# Fitting a helical minibinder to a DUF7831 protein

This site on a DUF7831 domain-containing protein from Hyphomicrobiales poses a problem of mixed chemistry. A binder must cover a hydrophobic helix face while accommodating acidic and basic side chains around it and exposed backbone in a neighbouring loop.

Target: MPIRRETYITRQMLQNEPDTLFVFSDTLIGKGSDGHAQEMRGEPNAVGIPTKKLPTMDPSAFFVDGDEGFFLLAAEPPFRRLTTHLQAGGIVVWPAAGIGTGAADLQTRAPIIWARLERAREILFAWQ

Starting 63-residue binder: MEGLSDKELWELIKKDLIKKYKKRGYSDELTKAMIKRFKKQFDKDPKEFVYTYKYVKKILKKQ

The two are predicted to dock like this:
């Protein structure tokens, strides 16, 4: 199965499977340890999709739909990397809880961005 | 954008992005961090970044 779902992703899993790409919810500035970022950030096979701007809980840290352009620009390279990897026969691990579903809560805070992210995920998952 | 060097293209895109960040009220710190991120994306693959940038602008204009 080219796409694997995991509830618990550990840094040791990434290190044991260097040819597998593991996806996590990231920030635009590439900092923070919320959710899976604590286990995954810094590993060469960790792929961050930005679902927040900053790692804080201030209102300015969250994506809203007015940020759509910045989200699309920032999200394109990680999705392209995932697509290329799957096309080459590689394995991608997508967290069972999803991306943008935790503190970012994109479905509520940025429904247009959420729709863009979910469409990209559907296309990626249809690769089989 | 045809005929411009990568350096010239980046400077034009950077100027546009900063203008948009300021219009949205982003802090100087967030603006600098986002520009640093997009510069890294641009430097890694300038042609792909420019293509994506143009596509995003086109989508956003079709309000």
């Amino acid at each position: 199965m080219p796409i694997r779902r995991e509830t618990y992703i550990t840094r040791q899993m990434l290190q044991n499977e260097p040819d597998t790409l593991f996806v996590f919810s990231d920030t635009l500035i590439g900092k923070g340890s919320d959710g899976h970022a604590q286990e995954m950030r810094g590993e060469p096979n960790a792929v961050g999709i930005p679902t927040k701007k900053l790692p804080t809980m201030d209102p300015s840290a969250f994506f809203v739909d007015g940020d759509e352009g910045f989200f699309l620009l920032a999200a394109e390279p990680p999705f392209r990397r995932l697509t290329t990897h799957l096309q080459a026969g590689g394995i991608v691990v997508w967290p069972a809880a999803g991306i943008g579903t935790g503190a970012a809560d994109l479905q509520t805070r940025a429904p247009i961005i959420w729709a863009r992210l979910e469409r990209a995920r559907e296309i990626l998952f249809a690769w089989q | 954008m045809e005929g411009l060097s990568d350096k010239e293209l980046w400077e034009l895109i950077k100027k546009d992005l900063i203008k948009k960040y300021k219009k949205r009220g982003y802090s100087d710190e967030l603006t600098k961090a986002m520009i640093k991120r997009f510069k890294k994306q641009f430097d890694k693959d300038p042609k792909e970044f420019v293509y994506t940038y143009k596509y995003v602008k086109k989508i956003l204009k079709k309000q």

Nothing here is measured: all structures are modelled, and each effect on binding is a computed judgement of the interface.

Initially, binder Tyr21, Tyr26, Met34 and Phe38 surround target Phe70, while binder Phe38, Phe49 and Thr52 cover target Leu73. This design is the first running best, and every mutation is made in the binder.

## p.Lys20Trp, p.Ala33Met and p.Thr52Lys

Against the running best, this mutant is at a large predicted disadvantage. No reliable bound arrangement emerges, so there are no new contacts to inspect. Binder Thr52 originally rests on target Leu73 and Glu76, and Ala33 on target Ile29. Larger side chains may crowd these spots.

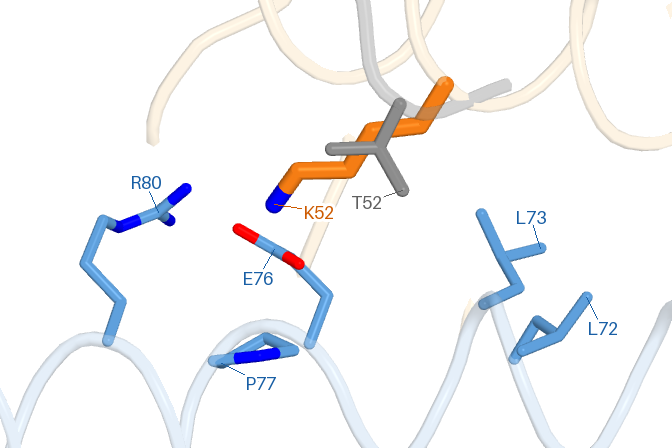
The p.Thr52Lys site, with the old side chain gray, the new one orange, and target residues including Leu73 and Glu76 blue. Dashes in these pictures mark polar contacts in a single prediction; the discussion ignores those that don't recur across predictions.

## p.Tyr26Trp and p.Lys62Arg

Predicted affinity goes down with this pair. Like the tyrosine, binder Trp26 lies against target Lys53 and Phe70 and hydrogen-bonds to target Asp67. Position 62 makes no lasting contact either way. Binder Met34 loses target Phe70, possibly because the larger ring competes for space.

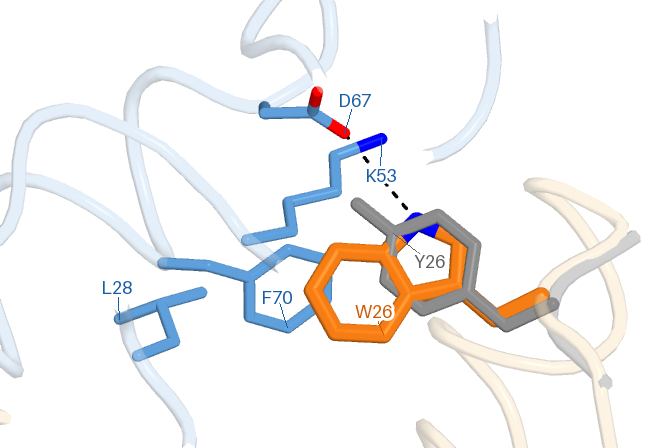
The p.Tyr26Trp site with target Leu28, Lys53, Asp67 and Phe70.

## p.Lys20His, p.Arg24Lys and p.Tyr26Pro

This mutant's modelled grip is looser than before. Binder His20 gains packing on target Phe70, but Lys24 lacks the arginine's salt bridge to target Asp67 and hydrogen bond to the target Gly66 backbone. Binder Pro26 gives up all the tyrosine's contacts. These losses probably outweigh the gain.

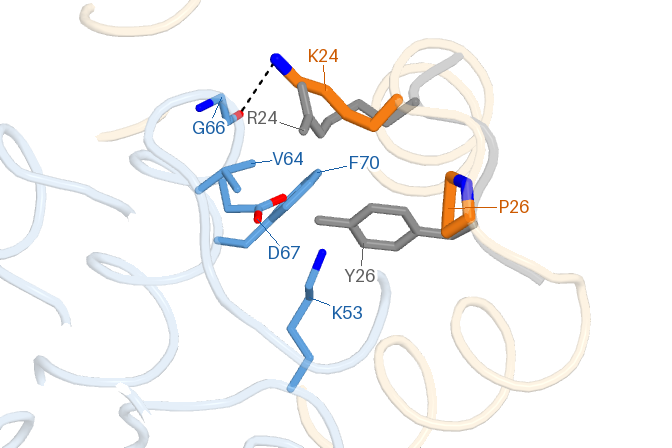
The p.Arg24Lys and p.Tyr26Pro sites with target Lys53, Gly66, Asp67 and Phe70.

## p.Arg37Lys and p.Phe49Asn

Predicted binding is severely impaired, and the mutant finds no convincing placement. Binder Arg37 originally hydrogen-bonds to the backbone of target Leu28 and Ala74, while Phe49 covers target Leu73. Lysine keeps the charge but lacks the branched donor group, and asparagine is small and polar. Either change could be responsible.

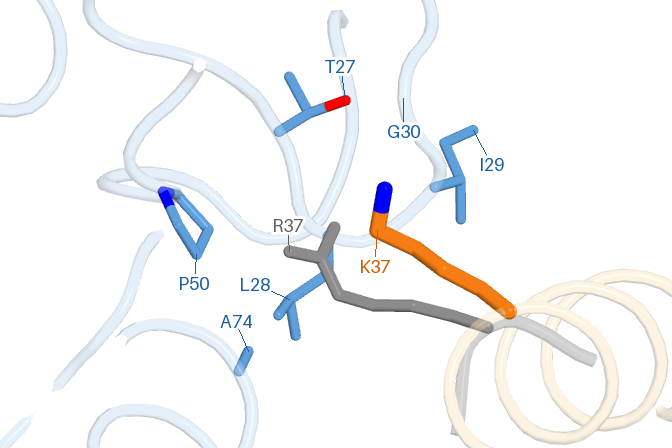
The p.Arg37Lys site with target Thr27, Leu28 and Ala74.

## p.Lys20Gln, p.Tyr26Trp and p.Met34Thr

This combination is expected to bind better and becomes the running best. Binder Gln20 settles on target Phe70, which the lysine only grazes. Binder Trp26 loses the hydrogen bond to target Asp67 but adds target Leu28, from which the shorter Thr34 retreats. Since tryptophan also appears in a losing mutant retaining Met34, it may need the room threonine leaves.

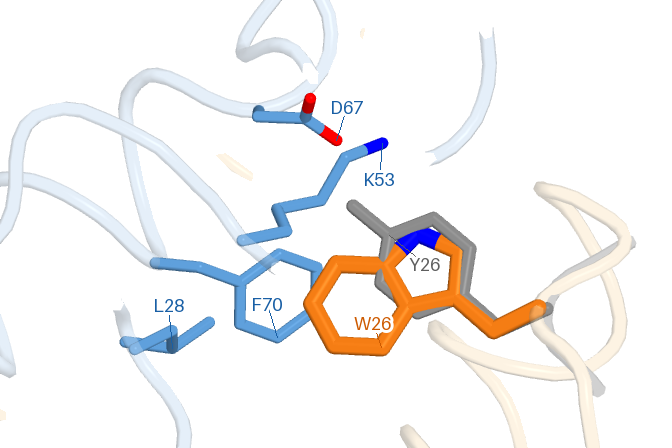
The p.Tyr26Trp site with target Leu28, Lys53, Asp67 and Phe70.

## p.Arg37Met, p.Phe38Gln and p.Gln63Arg

With these mutations, the predicted hold loosens sharply. Binder Met37 cannot donate the arginine's hydrogen bond to the target Leu28 backbone, and Gln38 largely abandons the phenylalanine's packing on target Leu73 and Ala74. Binder Arg63 trades hydrogen bonds for a salt bridge to target Glu68, apparently too little compensation.

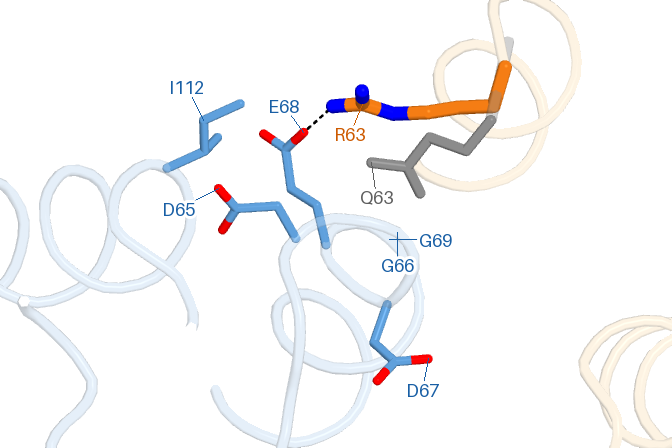
The p.Gln63Arg site with target Asp65, Gly66 and Glu68.

## p.Ala33Gly and p.Glu48Gln

The predicted advantage goes to this mutant, which replaces the running best. Binder Gln48 gives up a salt bridge to target Arg80 but removes a negative charge beside target Glu76, and binder Asp45 now pairs with that arginine. Binder Gly33 draws away from target Ile29, while Arg37 gains a salt bridge to target Asp26. Reduced repulsion and a closer fit may both contribute.

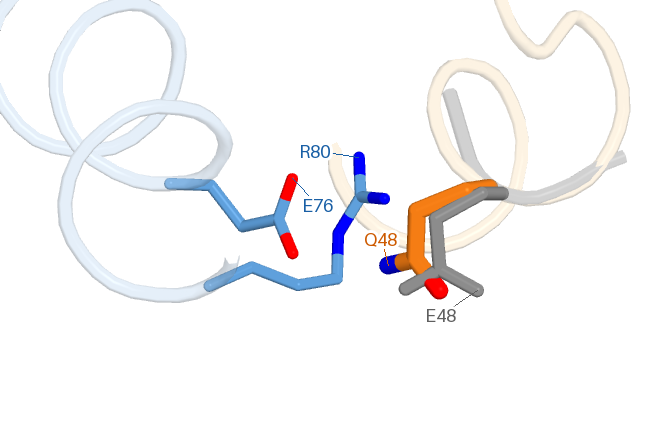
The p.Glu48Gln site with target Glu76 and Arg80.

## p.Glu29Lys, p.Arg37Trp and p.Ile59Tyr

Predicted affinity drops steeply. Binder Trp37 packs on target Pro50 and Ala74, forfeiting the arginine's bonds to target Asp26 and the backbone of target Thr27 and Leu28. Binder Lys29 leaves target Leu54. Binder Tyr59 adds hydrogen bonds to target Glu68 and Arg116, which seemingly cannot offset the lost polar network.

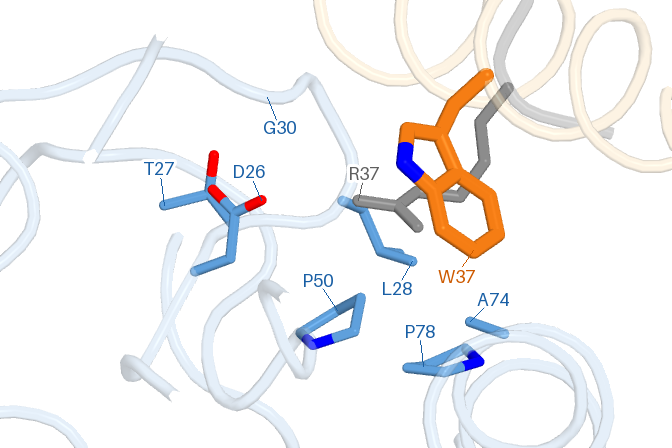
The p.Arg37Trp site with target Asp26, Leu28, Pro50 and Ala74.

## p.Leu17Met, p.Arg37Asn and p.Tyr55Phe

The computed grip is looser than the running best's. Binder Asn37 keeps the backbone bond to target Leu28 but loses those to target Asp26 and Thr27. Binder Phe55 lacks the hydroxyl that bonds to target Arg116. Firmer packing of binder Met17 on target Phe70 does not appear to make up the difference.

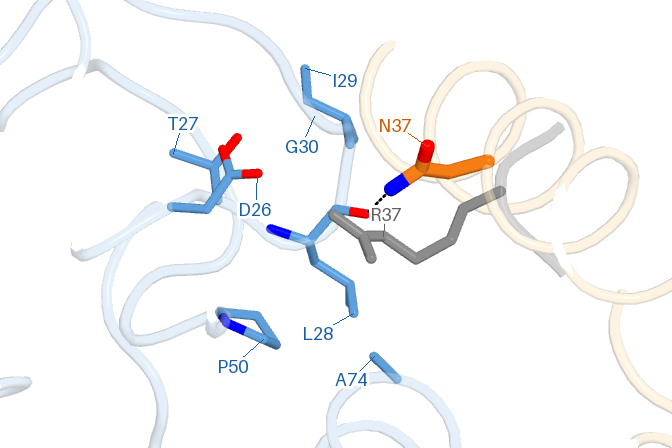
The p.Arg37Asn site with target Asp26, Thr27, Leu28 and Ile29.

## p.Trp26Arg, p.Leu30Val and p.Ile59Gln

Modelled binding is heavily impaired. Binder Arg26 forms a salt bridge with target Asp67, but puts positive charge near target Lys53 and surrenders the ring's packing on target Leu28, Lys53 and Phe70, a likely cause. Binder Val30 preserves the leucine's contacts, whereas Gln59 slips off target Glu68.

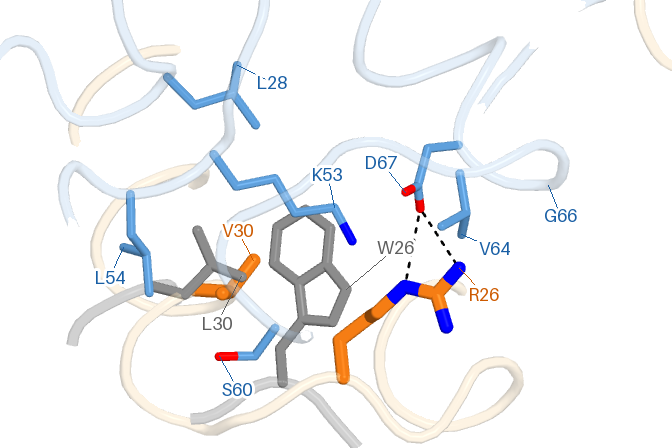
The p.Trp26Arg and p.Leu30Val sites with target Leu28, Lys53, Leu54 and Asp67.

## p.Arg24Asn and p.Arg37Tyr

This pair is predicted to bind far worse. Binder Asn24 only brushes target Phe70, where the arginine packs. Binder Tyr37 hydrogen-bonds to the target Ala74 backbone instead of engaging target Asp26, Thr27 and Leu28. As with tryptophan here, a ring seems unable to reproduce arginine's reach and bonding.

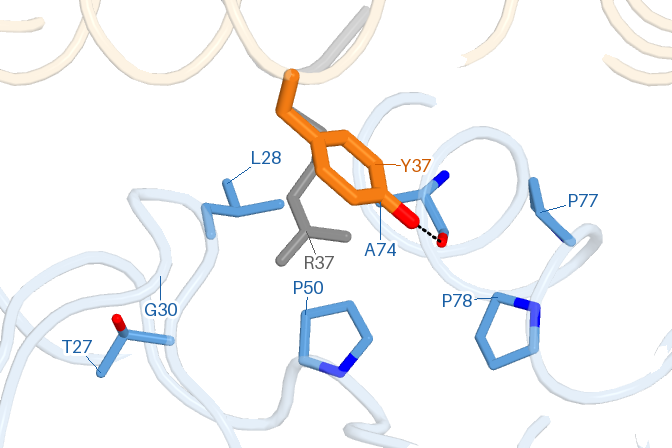
The p.Arg37Tyr site with target Thr27, Leu28 and Ala74.

## p.Tyr21Ala and p.Val50Ala

With these two alanines the modelled hold tightens, making this the running best. Binder Ala21 relinquishes most contact with target Phe70, but Leu17 now packs on target Phe70 and Leu73, and Trp26 regains its hydrogen bond to target Asp67. Removing bulk may let these neighbours settle. Position 50 has no sustained target contact, though an indirect effect remains possible.

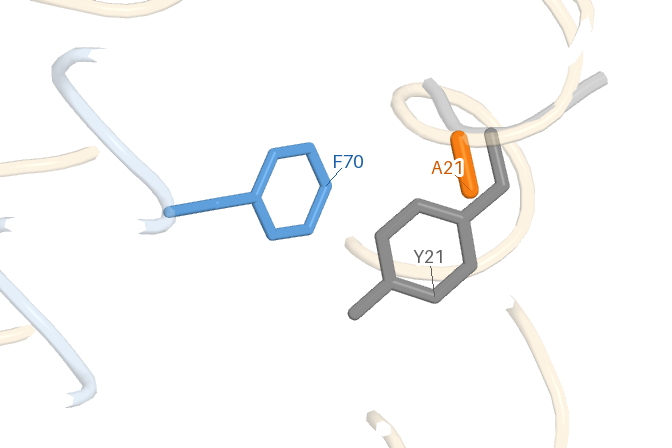
The p.Tyr21Ala site with target Phe70.

## p.Ala21Ser, p.Glu29Ile and p.Gln48Met

The prediction is roughly a tie, so the running best stays. Binder Ser21 skims target Phe70 as alanine does, and Ile29 leaves target Leu54. Binder Met48 still packs on target Arg80 without the glutamine's hydrogen bond, perhaps offset by binder Asp45 renewing its salt bridge there.

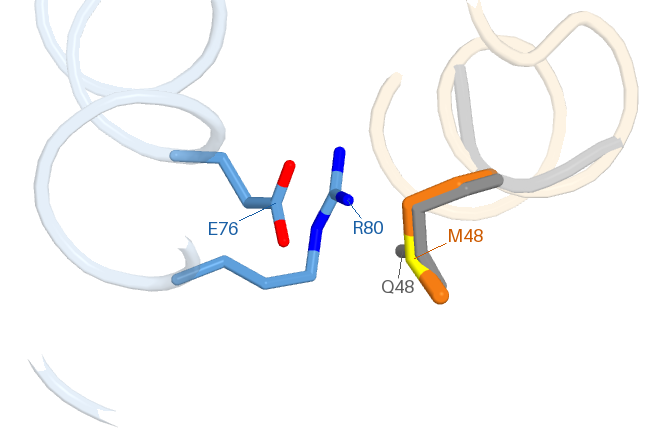
The p.Gln48Met site with target Glu76 and Arg80.

## p.Glu29Lys and p.Leu30His

Predicted affinity stays about the same, and neither mutation is kept. Binder His30 covers target Lys53 and Leu54 as leucine does, while Lys29 loses target Leu54. That contact looks dispensable, so the lysine is unlikely to explain the earlier drop alongside p.Arg37Trp.

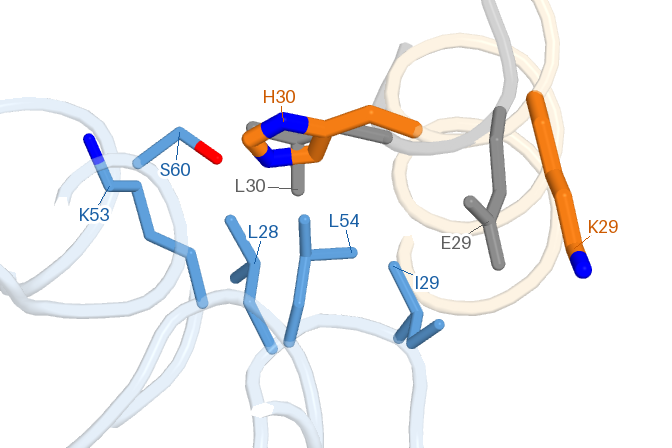
The p.Leu30His and p.Glu29Lys sites with target Ile29, Lys53 and Leu54.

## p.Thr34Ser and p.Gln48Arg

The expected grip is essentially no tighter or looser, leaving the running best in place. Binder Ser34 retains contact with target Leu28. Binder Arg48 loses the hydrogen bond to target Arg80 but still packs against it despite their like charges, suggesting a forgiving position.

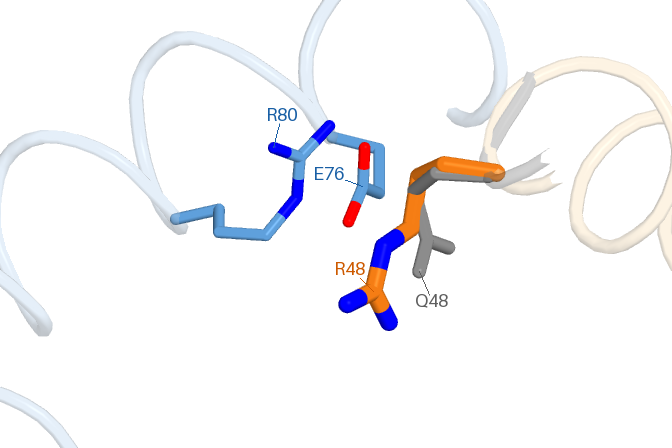
The p.Gln48Arg site with target Glu76 and Arg80.

## p.Trp26Tyr, p.Leu30Ala and p.Phe49Leu

Computed binding is impaired. Binder Tyr26 keeps the hydrogen bond to target Asp67 but loses target Leu28, and Ala30 no longer reaches target Lys53. Binder Leu49 still covers target Leu73. Three smaller side chains probably leave the interface underfilled.

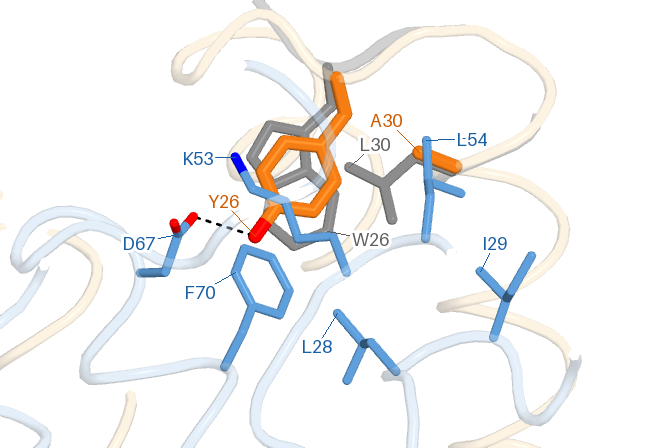
The p.Trp26Tyr and p.Leu30Ala sites with target Leu28, Lys53, Leu54 and Phe70.

## The resulting design and what the site asks for

The overall best carries p.Lys20Gln, p.Tyr21Ala, p.Tyr26Trp, p.Ala33Gly, p.Met34Thr, p.Glu48Gln and p.Val50Ala. Its modelled interface is confident, and its predicted binding far exceeds the starting design's.

Final sequence: MEGLSDKELWELIKKDLIKQAKKRGWSDELTKGTIKRFKKQFDKDPKQFAYTYKYVKKILKKQ

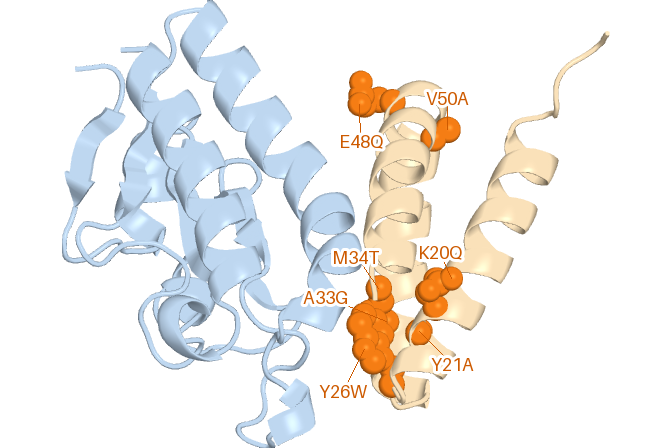
The final complex, with the target pale blue, the binder pale orange and side chains that differ from the start as orange spheres.

No mutation is tested alone, so individual roles remain inferences. The predictions favor hydrophobic cover for target Phe70 and Leu73 from binder Leu17, Phe38, Phe49 and Val56. They favor tryptophan at binder position 26, spanning target Leu28, Lys53 and Phe70, together with small residues at binder positions 21, 33 and 34.

The clearest polar preference is binder Arg37, bonded to target Asp26 and the adjacent backbone: every mutant replacing it fares worse. Binder Arg24 and Tyr55 also look worth keeping for their hydrogen bonds to target Gly66 and Arg116. Binder position 48 accepts glutamine, methionine or arginine, and position 29 is similarly permissive.

The predictions argue against an acid beside target Glu76, polar replacements for binder Phe38 or Phe49, and trading the ring at binder position 26 for proline or arginine, even when a salt bridge is gained.